User: How does a binder grip a site where nonpolar side chains lie scattered among lysines and acidic residues, across a helix and several loops? The target is a putative 4-hydroxy-4-methyl-2-oxoglutarate aldolase from Thermus thermophilus.

Target: MEARTTDLSDLYPEGEALPMVFKSFGGRARFAGRVRTLRVFEDNALVRKVLEEEGAGQVLFVDGGGSLRTALLGGNLARLAWERGWAGVVVHGAVRDTEELRGVPIGLLALAATPKKSAKEGKGEVDVPLKVLGVEVLPGSFLLADEDGLLLLPEPPSGVRSGG

Starting nanobody: EVQLVESGGGLVQPGGSLRLSCAASGFTVRYYAMSWVRQAPGKGLEWIGRIEVIGSTNYNPSLKSLVTISRDNSKNTLYLQMNSLRAEDTATYYCARAVRRLDYGDELEYYMQYWGQGTTVTVSS

Co-folded model of the target and the binder:
Amino acid sequence: MEARTTDLSDLYPEGEALPMVFKSFGGRARFAGRVRTLRVFEDNALVRKVLEEEGAGQVLFVDGGGSLRTALLGGNLARLAWERGWAGVVVHGAVRDTEELRGVPIGLLALAATPKKSAKEGKGEVDVPLKVLGVEVLPGSFLLADEDGLLLLPEPPSGVRSGG
Amino acid sequence: EVQLVESGGGLVQPGGSLRLSCAASGFTVRYYAMSWVRQAPGKGLEWIGRIEVIGSTNYNPSLKSLVTISRDNSKNTLYLQMNSLRAEDTATYYCARAVRRLDYGDELEYYMQYWGQGTTVTVSS
Repeated sequence: MEARTTDLSDLYPEGEALPMVFKSFGGRARFAGRVRTLRVFEDNALVRKVLEEEGAGQVLFVDGGGSLRTALLGGNLARLAWERGWAGVVVHGAVRDTEELRGVPIGLLALAATPKKSAKEGKGEVDVPLKVLGVEVLPGSFLLADEDGLLLLPEPPSGVRSGG
Repeated sequence: EVQLVESGGGLVQPGGSLRLSCAASGFTVRYYAMSWVRQAPGKGLEWIGRIEVIGSTNYNPSLKSLVTISRDNSKNTLYLQMNSLRAEDTATYYCARAVRRLDYGDELEYYMQYWGQGTTVTVSS
């Protein structure tokens, strides 16, 4: 049994937390890893490019500005994330292909599902600090996710490994 | 206001060593990729290397054996250690804050957002 966000929050009071406003679309409700960040708006070209890199058990946090108008990730990108070794993807925005997402054995969190796809113009920035729901999400921090929310720590806690 | 101030340049003999500093203000170095770049007199810019947010480093293969990039997060400062210096290492050395974006060829590339004013290193007998 892996460490829980509630227990680790008690041990590491300096940790930042996001409440579980995200819905779990993937095959794993619990996951953890070093954070990579992405800032985009209704454009998912960068999502694909970053997920093509070696995931190495990392978690990609995609700040889509909370837009629900177009999906930033669907079945193909979710499978790519799994194939490249990502522990999970958190989308501050929307996803699609939810039946396919359930079959992908990684963490996939998003605000909602929507059927429309995003543009692919390539706008956005990679590995920059984010502000999501008033919480800083910093590249290189360590993220743990479970049913109670997301916990962000400056460094990995002792005994917790990327992936889960 | 983002500022980067390089220091530690000067005259050094061939075979010598030198450590350059880059003091950052207006942002926290720990949360950004940071690069060193140099420009020899009359030449174009030459990328030296980069330290990533997680602390890993990448270097120009032609300079890899000569240089080491490090940072001291408590001092918000980036360093470039140079060893076995030669006359061709005479240049102005700049630090820069970097971010990855897609380029026109649809590849992720580093873009240098903010630059320091540079510090000059002269290697001569």

Expert: It has to cover nonpolar surface while leaving charged groups water or a partner. All structures and binding changes here are computed predictions, not measurements. Numbering is sequential along each chain, with no antibody scheme.

User: The starting design is the current lead. Trial 1 makes I54L, D106G and Q113D. Binder Ile54 has no steady contact, Asp106's backbone hydrogen-bonds to target Lys49, and Gln113 grazes target Glu125. Does this strengthen or weaken the complex?

Expert: Neither, by prediction, so the lead stays. Leu54 meets target Arg34 and Gly140, while Asp113 makes no lasting contact. Gly106 keeps the hydrogen bond, which needs no side chain.

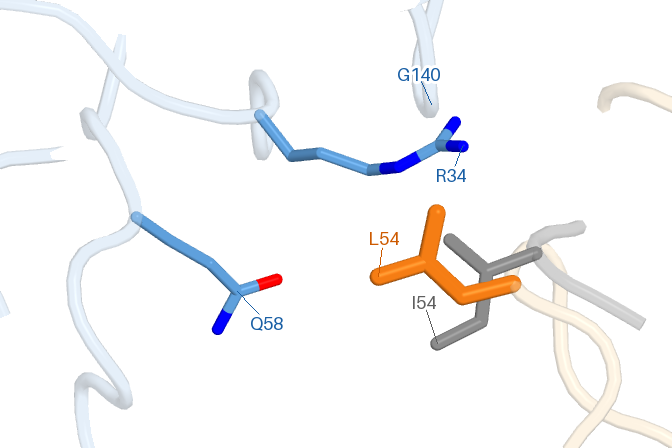
I54L beside target Arg34, Gln58 and Gly140, with the old side chain gray, the new orange and target residues blue. The close-ups each come from a single predicted structure, whose polar contacts are dashed; the discussion ignores those that don't recur across predictions.

User: Trial 2 makes V99R, R100Y and L108E. Val99 rests on target Glu125 and Val128, and Leu108 on target Lys49. Arg100 pairs backbones with target Val126 and salt-bridges target Glu53, near target Arg36. What's the binding outcome?

Expert: A large predicted reduction. No reliable pose emerges, though charging two nonpolar packing positions is a plausible cause.

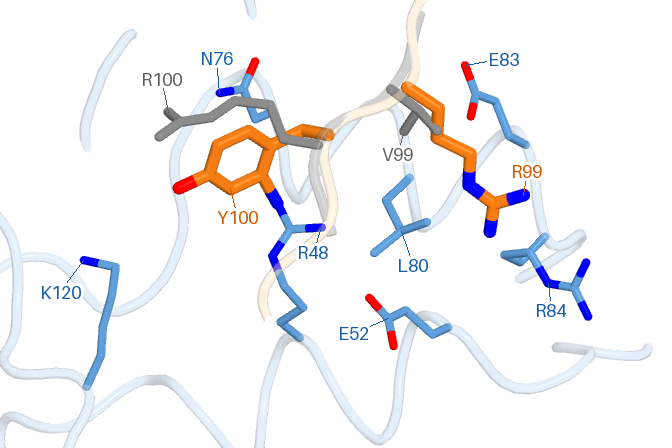
R100Y and V99R, with the old binder overlaid on the new pose, near target Arg48, Glu52 and Leu80.

User: Trial 3 makes Y32W, E52N and R100L. Tyr32 touches target Pro129, binder Glu52 lacks a partner, and Arg100 lies against target Val126. True or false: this favors binding.

Expert: True, and the predicted gain is large, making this the current lead. Trp32 covers target Val128 as well as Pro129, and Asn52 stays free. Leu100 keeps the backbone bond, shedding both the salt bridge and the like-charge pairing. Broader nonpolar packing may help, but no substitution is isolated.

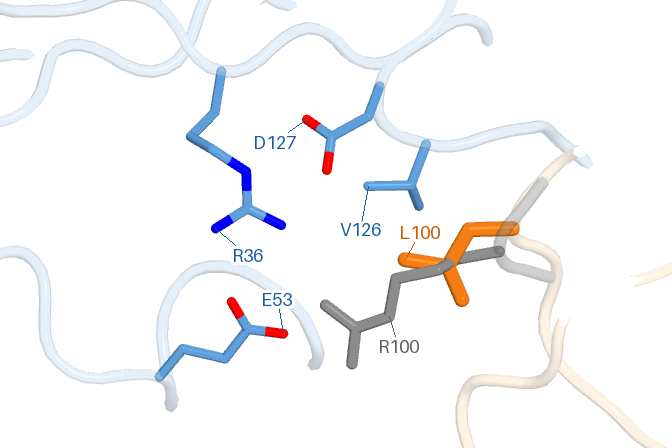
R100L beside target Arg36, Glu53 and Val126.

User: Trial 4 makes V53N, R101N and D106N. Val53 contacts target Asp127 and Pro139, Arg101 leans on target Glu125, and Asp106 bonds to target Lys49. Stronger or weaker?

Expert: Neither, as modelled. Asn53 retains target Pro139, Asn101 brushes target Leu46 and Gly124, and Asn106 keeps the backbone bond. The lost packing seems to cost little here.

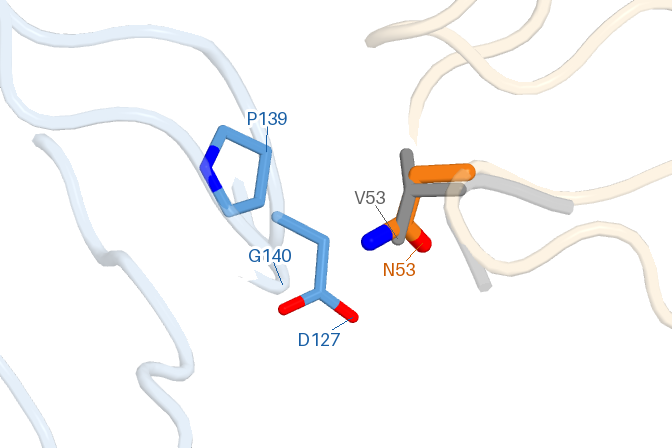
V53N beside target Asp127, Pro139 and Gly140.

User: Trial 5 makes Y31W, V53I and V99H. Tyr31 sits on target Leu138, Val53 on target Asp127 and Pro139, and Val99 on target Glu125 and Val128. What happens to binding?

Expert: It is predicted to fall sharply. The binder shifts pose, placing His99 against target Ala56 and Gly57, with Trp31 and Ile53 scarcely touching. Three larger side chains may not fit the original arrangement together.

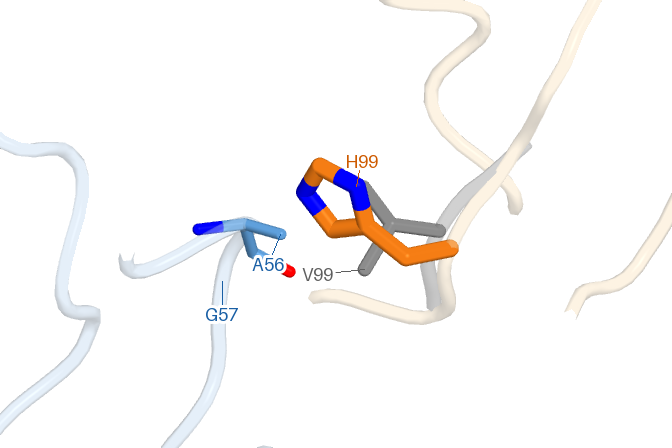
V99H, with the old binder overlaid on the new pose, near target Ala56 and Gly57.

User: Trial 6 makes Y31F, V53H and L108R, at positions touching target Leu138, Asp127 with Pro139, and Lys49, respectively. True or false: binding benefits.

Expert: False; predicted binding is far worse. Phe31 and His53 keep those contacts, and Arg108 salt-bridges target Glu53. However, target Lys49 loses its Leu102 packing, Asp106 backbone bond and Glu107 salt bridge with the binder. A new bridge from Asp106 apparently cannot compensate.

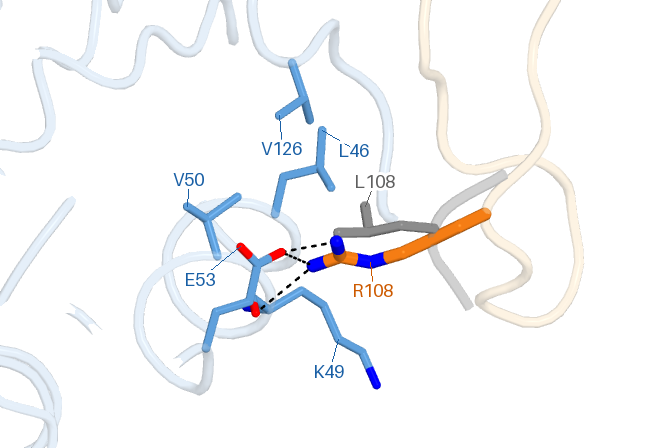
L108R beside target Lys49, Val50 and Glu53.

User: Trial 7 makes N52R, L100K and D106G. Asn52 is free, Leu100 holds target Val126, and Asp106 bonds to target Lys49. Does the complex strengthen or weaken?

Expert: It does neither in the prediction. Arg52 finds no partner, and both backbone bonds survive. Lys100 restores positive charge near target Arg36, suggesting that this repulsion is tolerable.

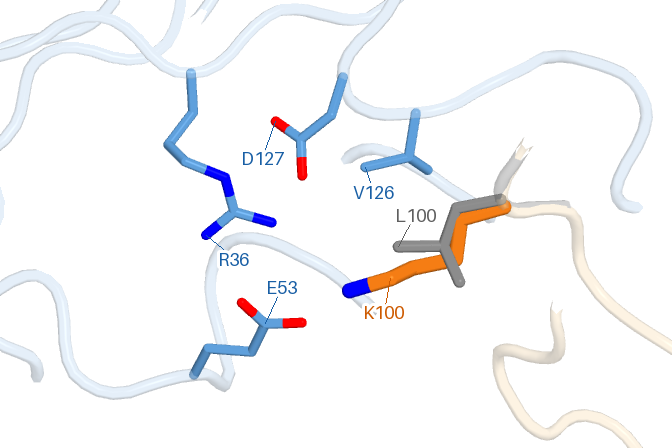
L100K beside target Arg36, Glu53 and Val126.

User: Trial 8 makes V99N, E107W and L108R. Val99 contacts target Glu125 and Val128, while Glu107 salt-bridges target Lys49 and Leu108 lies against it. What's the outcome?

Expert: A steep drop in predicted binding, with no dependable pose. Polar groups at binder positions 99 and 108 may be responsible, as may the bulky tryptophan.

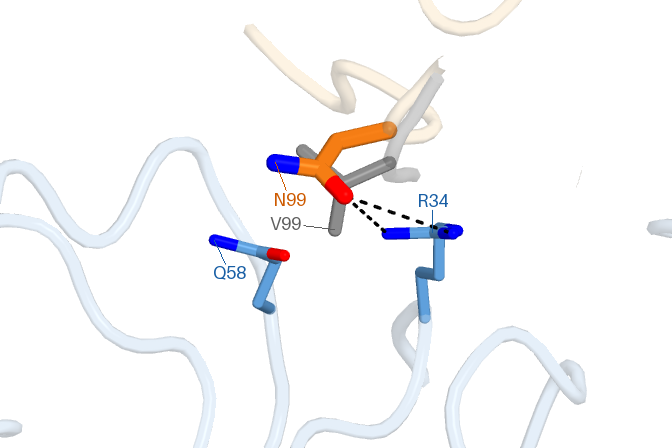
V99N, with the old binder overlaid on the new pose, near target Arg34 and Gln58.

User: Trial 9 makes I54D, D106M and L108F. Ile54 skims target Gly140, while Asp106 and Leu108 engage target Lys49. True or false: this improves on the current lead.

Expert: True; predicted binding improves, and all three carry forward. Met106 keeps the backbone bond and adds packing against target Glu121 and Gly122. Phe108 spans target Lys49 and Val50, and Asp54 is free. The added coverage probably outweighs the loss of binder Glu107's salt bridge.

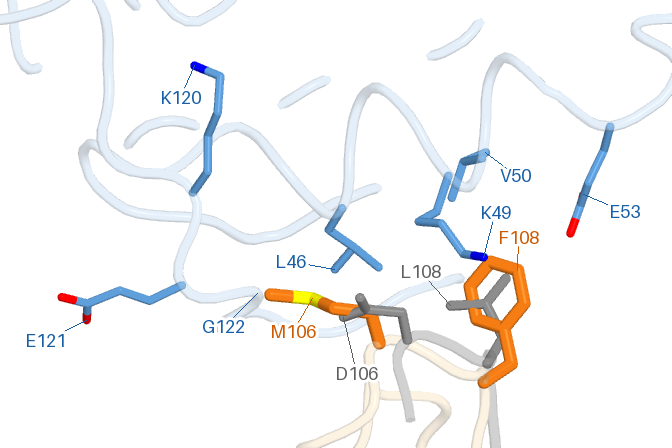
L108F and D106M beside target Lys49, Val50, Glu121 and Gly122.

User: Trial 10 makes W32D, L100Y and M106D. Trp32 covers target Val128 and Pro129, Leu100 holds target Val126, and Met106 reaches target Lys49, Glu121 and Gly122. Stronger or weaker?

Expert: Much weaker by prediction, and the pose is uncertain. A small, charged aspartate seems a poor replacement for a ring covering nonpolar surface, though the other substitutions may contribute.

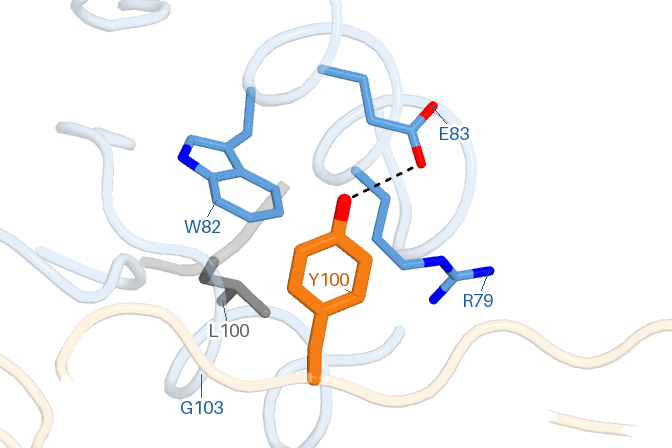
L100Y, with the old binder overlaid on the new pose, near target Arg79, Trp82 and Glu83.

User: Trial 11 makes Y31V, L102Y and F108M. Tyr31 touches target Leu138, Leu102 nestles among target Ala45, Leu46, Lys49 and Gly122, and Phe108 covers target Lys49 and Val50. How does binding change?

Expert: Computed binding falls greatly, leaving no trustworthy pose. Tyrosine may be too large for Leu102's niche, but two aromatic contacts are removed alongside it.

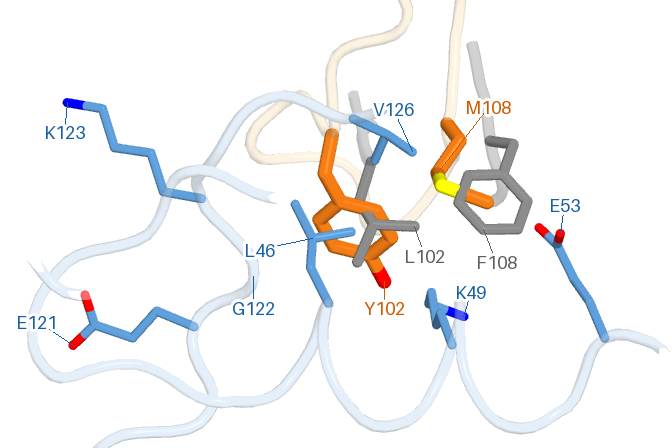
L102Y and F108M beside target Leu46, Lys49 and Gly122.

User: Trial 12 makes Y31F, W32D and R101Q. The two rings cover target Leu138, Val128 and Pro129, and Arg101 salt-bridges target Glu125. True or false: this favors binding.

Expert: False; it is predicted to disfavor binding heavily, with no credible placement. Both designs containing Asp32 fare this way, which casts suspicion on it without isolating it.

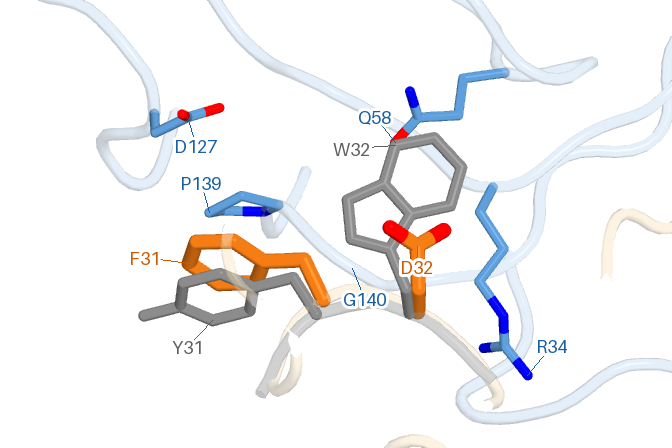
Y31F and W32D, with the old binder overlaid on the new pose, near target Arg34, Asp127 and Pro139.

User: Trial 13 makes V29I, D103N and Y104E. None of these binder positions steadily touches the target. Does this strengthen or weaken the complex?

Expert: It strengthens the modelled complex slightly and becomes the current lead. The new residues make no steady contacts either, so the interface does not explain the gain.

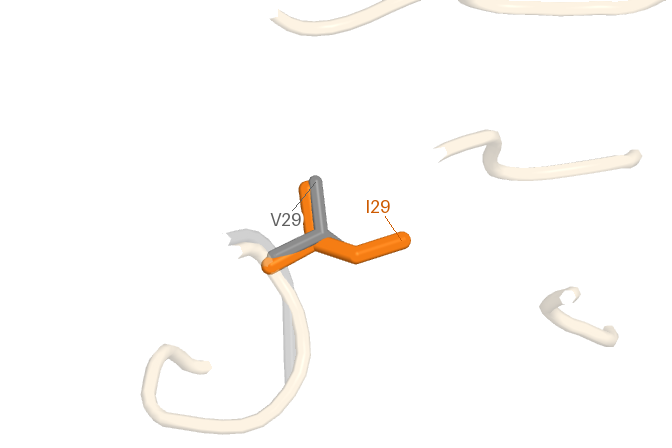
V29I, with no target residue close enough to draw.

User: Trial 14 makes E104S, F108L and Q113N. Glu104 is free, Phe108 covers target Lys49 and Val50, and Gln113 grazes target Glu125. What's the binding outcome?

Expert: No meaningful predicted shift. Ser104 and Asn113 lack partners, Leu108 loses target Val50, and Arg101 loses its salt bridge. Binder Glu107 regains its bridge to target Lys49, perhaps compensating.

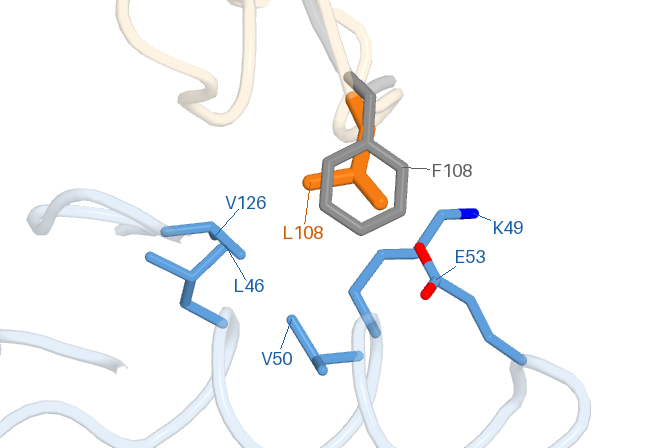
F108L beside target Leu46, Lys49 and Val50.

User: Trial 15 makes E104S, F108L and Q113D, replacing the same residues. True or false: this version favors binding.

Expert: False; predicted binding is about unchanged. Leu108 again gives up target Val50 as Glu107's bridge returns, and Asp113 is unengaged. Phenylalanine therefore seems dispensable in this setting.

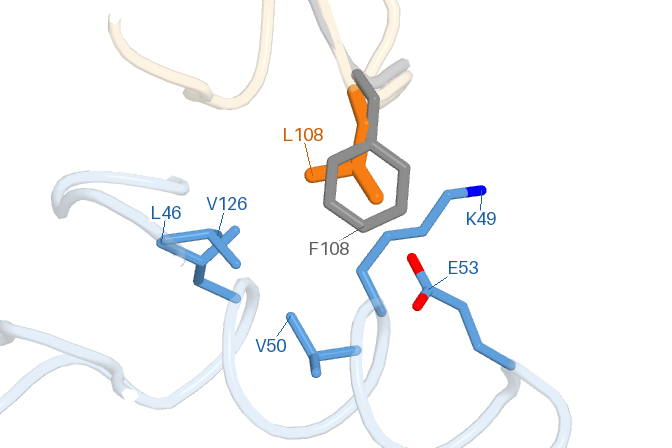
F108L beside target Lys49, Val50 and Glu53.

User: Trial 16 makes L100I, R101Y and Q113K. Leu100 holds target Val126, while Arg101 salt-bridges target Glu125 and Gln113 brushes it. Stronger or weaker?

Expert: Weaker, as computed. Ile100 preserves the contacts, Lys113 is free, and Tyr101 only skims target Gly124. Losing the salt bridge may matter, though trial 14 tolerates that. Asn101 is also tolerated in trial 4, so the ring itself may fit poorly.

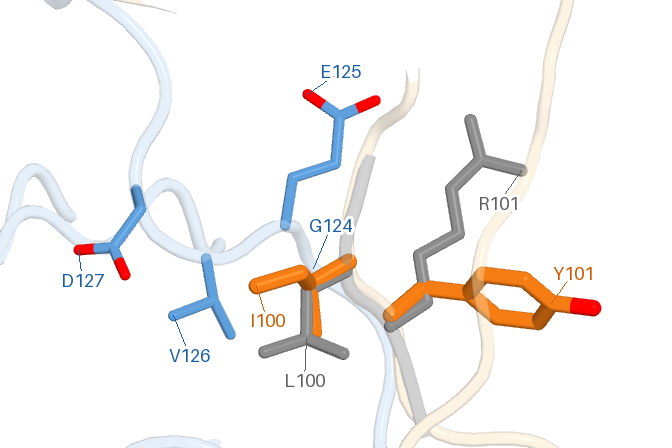
L100I and R101Y beside target Gly124, Glu125 and Val126.

User: Trial 17 makes W32Y, L100K and F108L. Trp32 covers target Val128 and Pro129, Leu100 target Val126, and Phe108 target Lys49 and Val50. What happens to binding?

Expert: A predicted reduction. Tyr32 loses target Val128, Lys100 sits near target Arg36, and Leu108 makes only glancing contacts. Since L100K and F108L each appear in neutral trials, the smaller ring at 32 is the likeliest cause, although effects could combine.

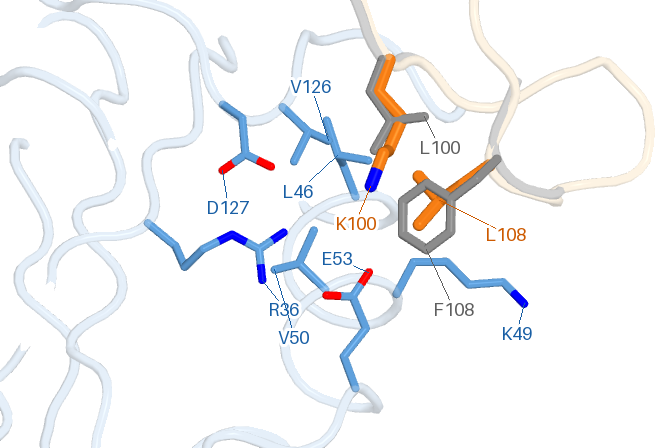
L100K and F108L beside target Arg36, Lys49, Val50 and Val126.

User: Trial 18 makes Y31W, R101H and M106E. Tyr31 touches target Leu138, Arg101 pairs with target Glu125, and Met106 engages target Lys49 and Gly122. True or false: binding improves.

Expert: False; it is expected to weaken. Trp31 adds target Pro139, Ser141 and Pro154, but His101 loses target Glu125 and Glu106 keeps only the backbone bond. Those losses may outweigh the wider aromatic contact.

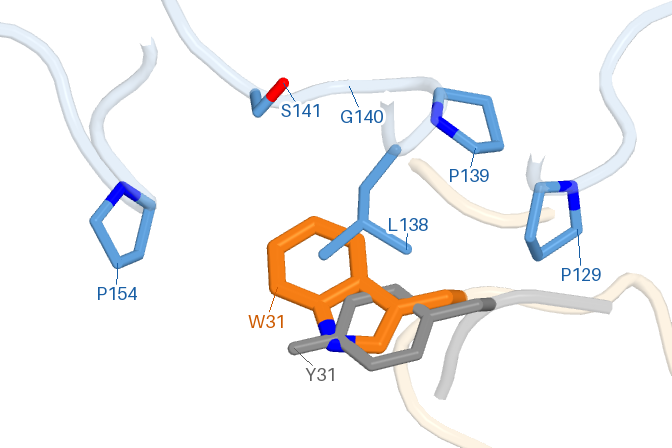
Y31W beside target Leu138, Pro139, Ser141 and Pro154.

User: Which design is best overall?

Expert: The trial 13 design, predicted to bind far better than the start, with a confidently modelled interface. It carries Y32W, E52N and R100L, then I54D, D106M and L108F, then V29I, D103N and Y104E.

Final sequence: EVQLVESGGGLVQPGGSLRLSCAASGFTIRYWAMSWVRQAPGKGLEWIGRINVDGSTNYNPSLKSLVTISRDNSKNTLYLQMNSLRAEDTATYYCARAVLRLNEGMEFEYYMQYWGQGTTVTVSS

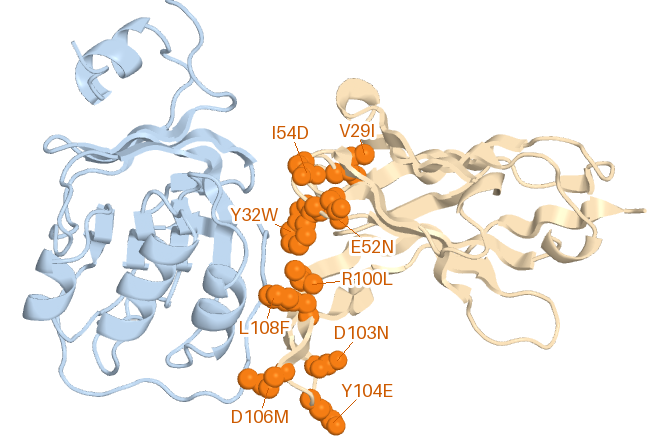
The whole final complex, with the target pale blue, the binder pale orange and side chains differing from the start as orange spheres.

User: What does this target want from a binder?

Expert: The predictions favor nonpolar coverage of its loops: binder Trp32 over target Val128 and Pro129, Tyr31 on target Leu138, and compact valines at 53 and 99. Position 100 pairs backbones with target Val126 and accepts leucine or lysine.

At the helix, they favor Leu102 and a hydrophobic residue at 108 against target Lys49, whose long carbon chain offers packing surface. Position 106 supplies a backbone bond, with methionine adding contact to target Gly122. Binder Arg30 and Arg101 complement target Glu155 and Glu125.

Because substitutions come in groups, the warnings are inferences. The predictions disfavor designs with aspartate at 32, polar residues at 99, rings at 100 through 102, or charge at 108, even when that charge gains a salt bridge.